Fitting an antibody Fv to a bacterial tRNA deaminase

The starting design is an antibody Fv modelled against tRNA(adenine(34)) deaminase from Bacillota. Every structure here is predicted, and each change in binding is a model's assessment of the variant's interface, not a measurement.

Target sequence: MNDQEFMGYAIEEAKKAEALGEVPIGAIIVYQGDIIASAFNLREKLQTTSSHAEMLAIDKANETMGSWRLEDCTLYVTLEPCPMCAGAILQSRIARVVYGANDPKAGCAGRYLTY

Starting design: VH: EVQLVESGGGLVQPGRSLRLSCAASGFTSIDLDDHWVRQAPGKGLEWVSGIDLIDGEIGYADSVKGRFIISRDNAKNSLHLQMNSLRVEDTALYYCAKQQLVIVPFNSDSPSGLGIVWGQGTTVTVSS VL: QSVLTQPPSVSGAPGQRVTISCTGSSSNSIARFNVHWYQQLPGTAPKLLIYDNNYRASGVPDRFSGSKSGTSASLAITGLQAEDEADYYCQSRPFGEVVLVFGGGTRLTVL

Folding the sequences together gives this model.
């Protein structure tokens, strides 16, 4: 399965967010060719700042892996990660993220996050 | 587009010291970890030392532990290897290698890959 | 010290298929970790060829492929060409440690 096929699964998650009236953002995490986490945006439903698709997917992947480390995982997300999510991606040691669309105002896919 | 350039190699006698440096340019993302990898003439790749750039954790190969010190100067974006008590078996081409966080857009023109970058290497020869 | 075992050499004629194996020293070391493959042409730095077991790096021809089953990984090269003559290394990165583990390397000779 390739990046195109995996992004298709992230898009299916985004449709679930849309059905709930959320911004349509979906995310999946892949480990050794398997989807180990799927999530979609729930910020409005849960009224929490951190309930972005990426954050929820990372939390689920941590649970599945039994570890805070996601070193050999790839994150697929339908929109460019914001600074909060980019920080969580970094802290989890995810080395590769593929996103579906740029977010020129909130996104920071290497353009705004330098340490 | 990230480029790594090593320097500081040379010919030294056993028991002496050298300090290697690795300068990085052309940044497009955040560094996750940095490593020194060496290759003795006619031999394979041997990991020497590494540093996790997020929390500062350091690792050393047993063959160099206690003699080599890895460090990073974040202000200069440079990686260093202080090599003390050099031995003939430390003779090698020393590469720096970097793992960056890769965040890429999906489309037919997106580059595919992991953010691993290698320098060209600097030669260390330890001979009496 | 390498814990990944590769054959020291392999050879093939142009157009043939060759494979290079990479086996962990313990039954589970690479079952849990992704394996990367590097090509090293004479006098050059290693170049990433395959990452995460079976993905080709940018610009790598599709005649190169990787796979992993249990504790063994494999690099396959089909349609062998003279320019494929190089050293090939597998590499893993155990979780929770700051370390890279390389295989001993395989020299491919094109006859």
């Amino acid at each position: 399965m390739n990046d195109q096929e995996f992004m298709g699964y992230a898009i299916e998650e985004a449709k679930k967010a849309e059905a709930l009236g959320e911004v349509p953002i979906g995310a999946i995490i892949v480990y050794q060719g398997d989807i180990i986490a799927s999530a979609f945006n729930l910020r409005e439903k849960l009224q929490t700042t951190s309930s972005h698709a990426e954050m929820l997917a990372i939390d689920k992947a941590n649970e599945t892996m039994g570890s805070w480390r996601l070193e050999d995982c790839t994150l697929y997300v339908t929109l460019e990660p914001c600074p909060m999510c980019a920080g969580a991606i970094l802290q989890s040691r995810i080395a590769r993220v593929v996103y579906g669309a740029n977010d020129p105002k909130a996104g920071c896919a290497g353009r705004y996050l330098t340490y | 587009e990230v480029q790594l350039v090593e320097s500081g190699g040379g010919l030294v006698q056993p028991g002496r010291s050298l300090r290697l440096s690795c300068a990085a340019s052309g940044f497009t993302s955040i560094d996750l970890d940095d490593h020194w990898v060496r290759q003795a003439p006619g031999k394979g790749l041997e990991w020497v030392s590494g540093i996790d750039l997020i929390d500062g954790e350091i690792g050393y190969a047993d063959s160099v532990k206690g003699r080599f010190i890895i460090s990073r100067d974040n202000a200069k974006n440079s990686l260093h290897l202080q090599m003390n008590s050099l031995r003939v078996e430390d003779t090698a081409l020393y590469y720096c290698a970097k793992q960056q966080l890769v965040i890429v857009p999906f489309n037919s023109d997106s580059p595919s890959g992991l953010g691993i970058v290698w320098g060209q290497g600097t030669t260390v020869t330890v001979s009496s | 010290q390498s814990v990944l075992t590769q054959p020291p050499s392999v050879s093939g004629a142009p157009g043939q298929r060759v494979t290079i194996s990479c086996t962990g020293s313990s039954s589970n070391s690479i079952a849990r970790f992704n394996v990367h493959w590097y090509q090293q042409l004479p006098g050059t730095a290693p170049k990433l060829l395959i990452y995460d077991n079976n993905y080709r790096a940018s610009g790598v021809p599709d005649r190169f492929s990787g796979s992993k089953s249990g504790t063994s990984a494999s690099l396959a090269i089909t349609g062998l060409q003279a320019e494929d003559e190089a050293d090939y290394y597998c590499q893993s990165r155990p979780f929770g440690e700051v370390v890279l583990v390389f295989g001993g390397g395989t020299r491919l000779t094109v006859l």

Numbering runs sequentially along each chain, not by an antibody scheme, and binder residues are marked heavy or light. CDR-H3 lies along a target strand, where heavy V102, V104 and F106 make backbone hydrogen bonds to target A95, V97 and Y99. Heavy I30, I54 and L101 cover a hydrophobic patch formed by target I89, L90 and L113, while heavy D52 and D55 form salt bridges with target R93. The light chain meets target Y31, Q32, E71 and D72. Each variant is compared with the parent, the best design so far.

Heavy I30->R + heavy L101->F + light D52->W is predicted to weaken binding and is discarded. The phenylalanine keeps the leucine's contacts and adds target L90, I94 and V97, and the tryptophan hydrogen bonds to target D72. The arginine, however, gives up target L113, and two light-chain backbone hydrogen bonds disappear. A charge beside the hydrophobic patch may cost more than the added packing returns.

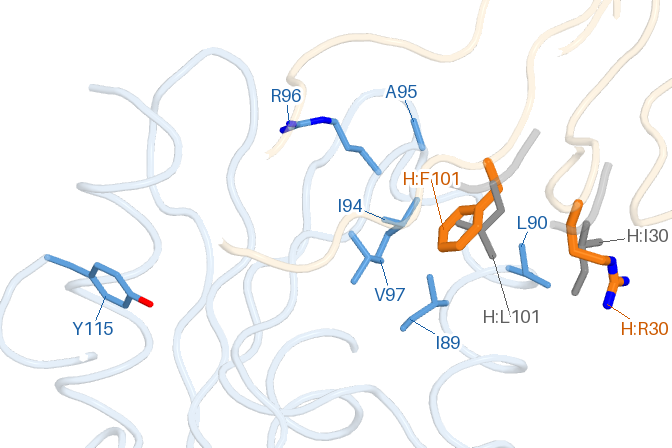
Heavy L101->F and I30->R near target I89, L90 and V97, with old side chains gray, new ones orange and target residues blue. These views use one predicted model apiece and draw its polar contacts as dashes; the text goes by what most predictions agree on, which may be fewer bonds.

With heavy L101->M + heavy P105->K + light F33->T, predicted affinity rises, and this variant becomes the parent. In CDR-H3, the methionine keeps target I89 and trades A95 for L90, while the lysine keeps target Y99 and reaches N102. Light position 33 only grazes the target either way. Flexible methionine may suit the hydrophobic patch, but no single mutation can take the credit.

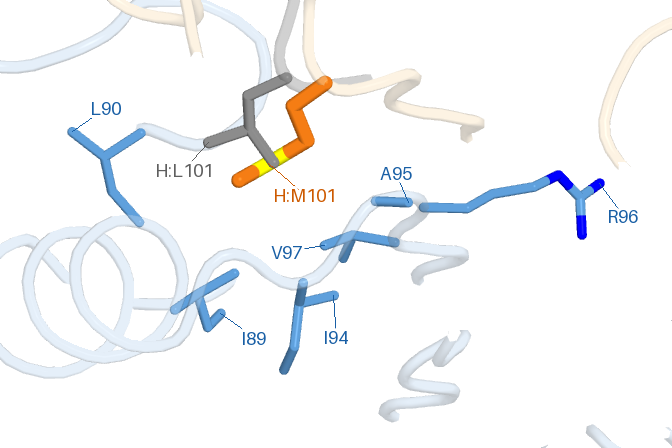
Heavy L101->M beside target I89, L90 and A95.

Heavy I54->Y + heavy V102->D underperforms badly in silico. The contacts do not explain this: the old ones persist, the tyrosine adds a hydrogen bond to target Q91, and the aspartate adds a salt bridge to target R96. Aspartate may be a poor substitute because it favors strand geometry less than valine and is costly to remove from water.

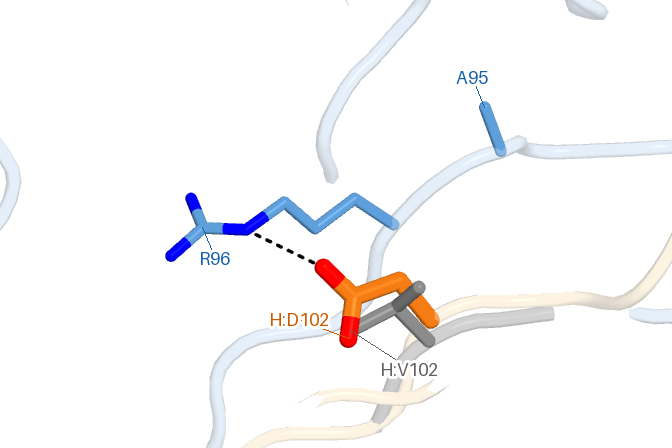
Heavy V102->D beside target A95 and R96.

Predicted affinity falls sharply with heavy D52->E + light G96->W. The longer acid in CDR-H2 still pairs with target R93 and reaches R69, but it approaches the like charge of target E71, and heavy D55 loses its salt bridge as heavy D33 gains one. In CDR-L3, tryptophan forfeits the glycine's backbone hydrogen bond to target E71. This charged cluster seems sensitive to spacing.

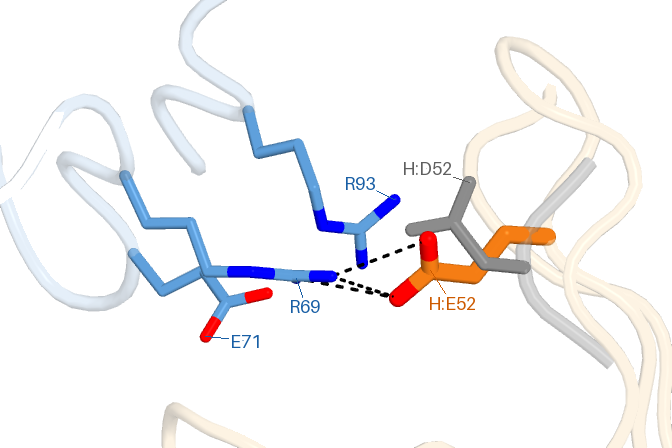
Heavy D52->E among target R69, E71 and R93.

Heavy D55->L + heavy V102->F + light Y55->N is predicted to be very harmful. The leucine exchanges a salt bridge with target R93 for contact with target W68. The phenylalanine preserves the strand pairing but leaves target R96, and the asparagine in CDR-L2 loses the tyrosine's hold on target D3 and R96. Weakened contact with both arginines is a plausible cause.

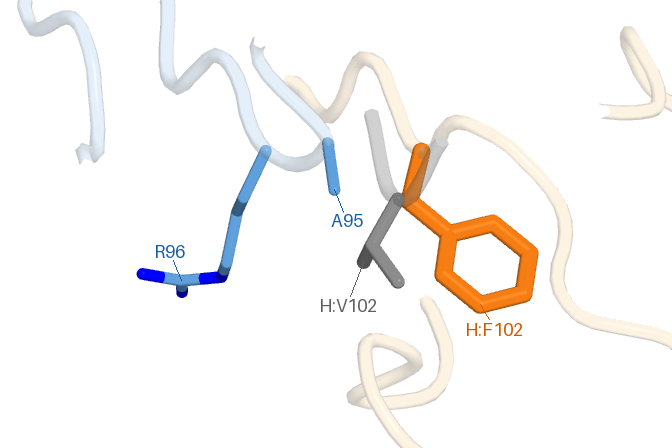
Heavy V102->F next to target A95 and R96.

Light N34->Y + light Y51->N + light Y55->Q is predicted to weaken binding greatly. The new CDR-L1 tyrosine stays against target D72, with its hydrogen bond now going to the backbone of target Q32. Light Y51, in the framework, only brushes target R96 in the parent, whereas light Y55 rests on it and hydrogen bonds to it. Neither replacement holds a contact, so uncovering that arginine may contribute.

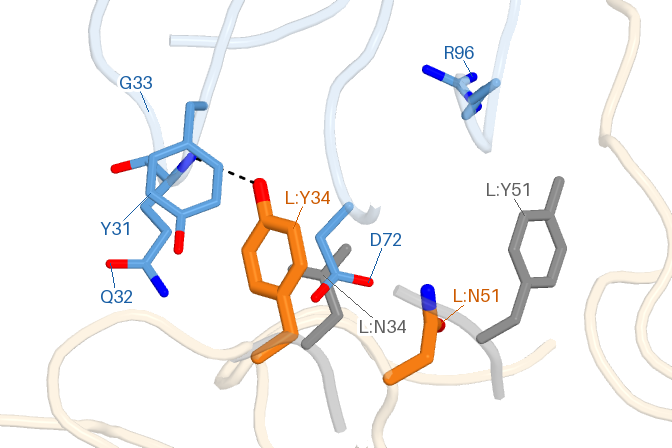
Light N34->Y and Y51->N with target Q32, D72 and R96.

The variant light R32->Q + light Y55->W + light R93->T underperforms in silico. The glutamine keeps a backbone hydrogen bond to target Y31 and adds one to target Q32, and the threonine loses only marginal contacts. The tryptophan abandons target D3 and R96 for N2, suggesting that an aromatic ring alone does not secure this site.

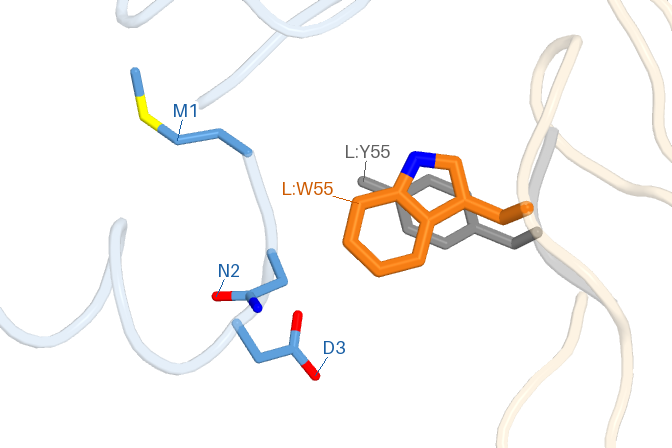
Light Y55->W near target M1, N2 and D3, with the old binder laid onto the new pose.

For heavy D52->I + light R93->K + light F95->Y, predicted affinity falls. CDR-L3 gains polar contacts, the lysine pairing with target E71 and the tyrosine hydrogen bonding to target S67 and R69, which phenylalanine only touches. These apparently fail to repay two lost salt bridges, from heavy D52 to target R93 and from heavy E57 to target R69.

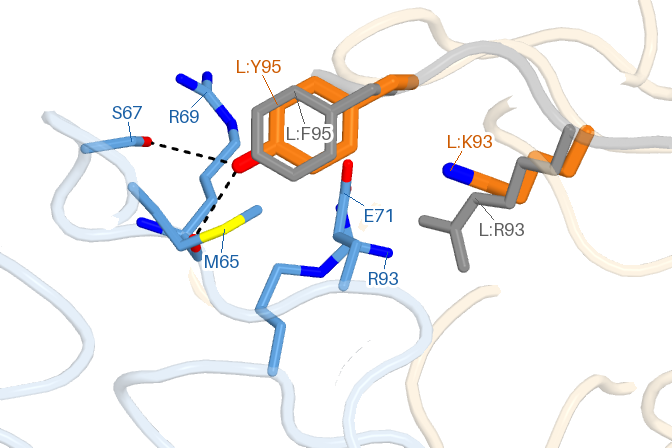
Light F95->Y and R93->K facing target S67, R69 and E71.

A large fall in predicted affinity follows heavy E57->S + heavy V102->R + light R32->F. Serine drops the salt bridge to target R69, while the other two positions keep their backbone hydrogen bonds. The new arginine lies against target R96, where repulsion is likely. Acidic, aromatic and basic replacements for heavy V102 have now all accompanied large losses, though always alongside other mutations.

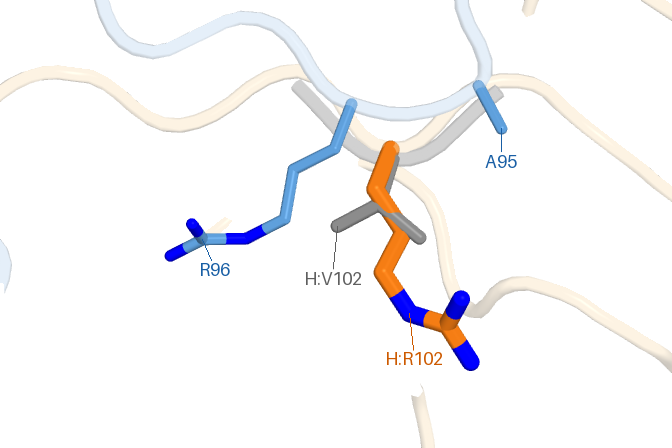
Heavy V102->R alongside target A95 and R96.

Heavy K105->M + heavy F106->V is predicted to be harmless but no better, so the parent stays. The methionine keeps target Y99 and releases N102. The valine retains the backbone hydrogen bond to target Y99 and trades D3 and V98 for G100, while heavy N107 gains a hydrogen bond to target Q4. A large ring seems dispensable at this end of CDR-H3.

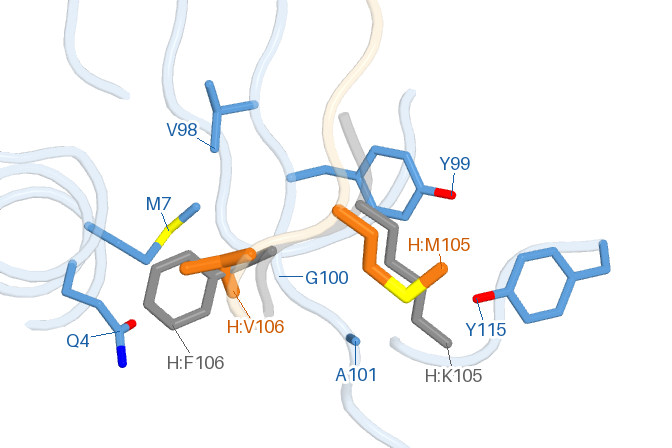
Heavy F106->V and K105->M near target Q4, M7, Y99 and G100.

Heavy S29->N + light N34->Q + light Y55->N is predicted to be harmful. Each mutation removes something: CDR-H1 contact with target Y112, a hydrogen bond to target Q32, and the contacts with target D3 and R96, respectively. Their shares of the loss cannot be separated.

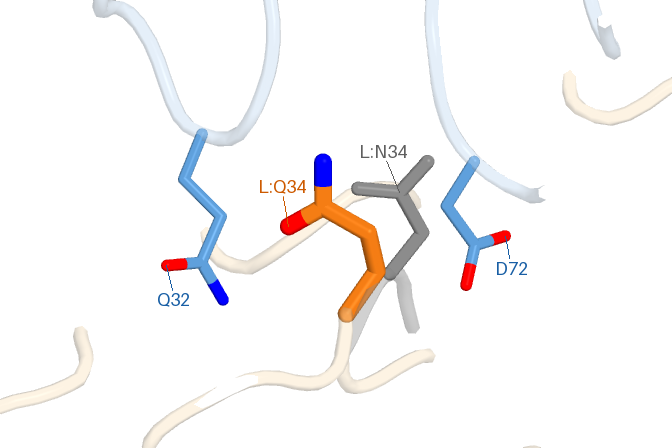
Light N34->Q with target Q32 and D72.

Heavy F106->I + light Y55->L outperforms the parent in silico and replaces it. The isoleucine keeps the backbone bond to target Y99 and contact with D3, Q4 and V98, exchanging M7 for G100, and heavy N107 again bonds to target Q4. The leucine loses the tyrosine's hydrogen bonds but, unlike asparagine, glutamine or tryptophan, stays against target R96. Covering that arginine may therefore matter more than hydrogen bonding to it.

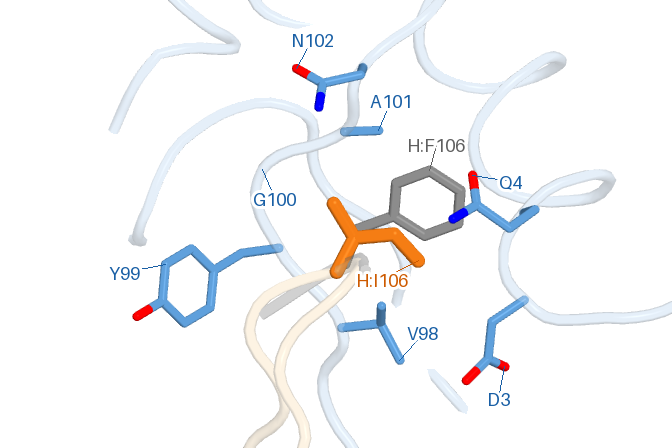
Heavy F106->I among target D3, Q4, V98 and G100.

Predicted affinity falls steeply with heavy I54->L + light A31->K + light N34->Y. The leucine keeps target L90 and R93, the lysine remains at the fringe of target Q32, and the tyrosine adds a hydrogen bond to the backbone of target D72. These contacts explain little, although light L55 also slips off target R96, perhaps because added bulk shifts the light chain.

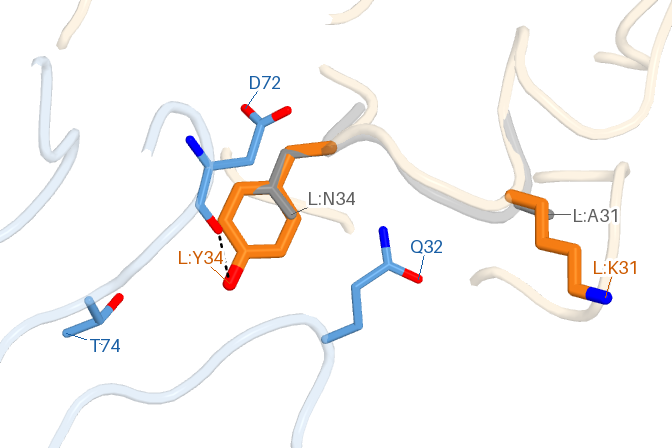
Light N34->Y and A31->K near target Q32, D72 and T74.

Heavy I30->V + heavy I116->Y + light A31->G is predicted to strengthen binding and is kept. Where the parent's isoleucine has no lasting contact, the smaller valine settles against target L113 and pairs with its backbone. The glycine turns a glancing contact with target Q32 into a backbone hydrogen bond, and heavy position 116 stays off the target. Shorter side chains may let CDR-H1 and CDR-L1 approach more closely.

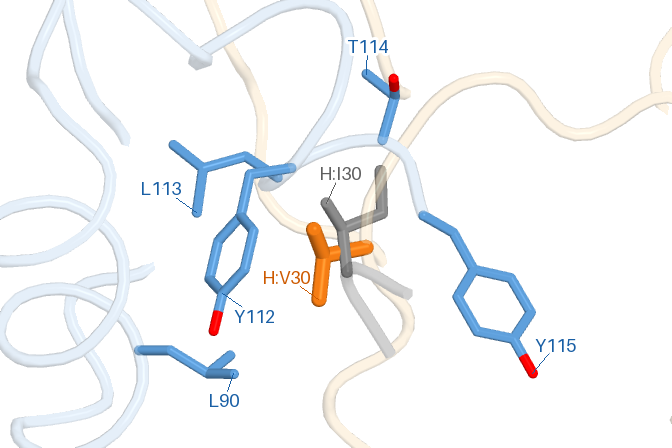
Heavy I30->V beside target L90, Y112 and L113.

This variant is the best overall, with a confidently modelled interface and predicted binding far stronger than at the start. It carries heavy I30->V + L101->M + P105->K + F106->I + I116->Y and light A31->G + F33->T + Y55->L.

Final design: VH: EVQLVESGGGLVQPGRSLRLSCAASGFTSVDLDDHWVRQAPGKGLEWVSGIDLIDGEIGYADSVKGRFIISRDNAKNSLHLQMNSLRVEDTALYYCAKQQMVIVKINSDSPSGLGYVWGQGTTVTVSS VL: QSVLTQPPSVSGAPGQRVTISCTGSSSNSIGRTNVHWYQQLPGTAPKLLIYDNNLRASGVPDRFSGSKSGTSASLAITGLQAEDEADYYCQSRPFGEVVLVFGGGTRLTVL

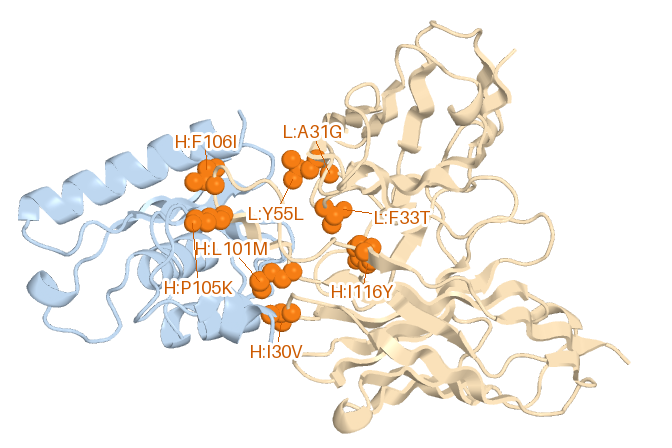
The final complex, with the target pale blue, the binder pale orange and side chains that differ from the start as orange spheres.

The predictions favor a binder that pairs its CDR-H3 backbone with target A95, V97 and Y99, using valines at heavy 102 and 104 and a hydrophobic residue, not necessarily aromatic, at heavy 106. Modest nonpolar side chains at heavy 30, 54 and 101 suit the patch around target I89, L90 and L113. Aspartates at heavy 52 and 55 and glutamate at heavy 57 complement target R93 and R69. On the light chain, the favored arrangement has leucine at 55 covering target R96, asparagine at 34 against target D72, and glycines at 31 and 96 offering their backbones to target Q32 and E71.

Because the mutations come in groups, these preferences remain inferences. The predictions argue against charge or bulk at heavy 102, lengthening or removing the CDR-H2 acids, enlarging light 34, and any residue at light 55 that leaves target R96, even when new contacts appear elsewhere.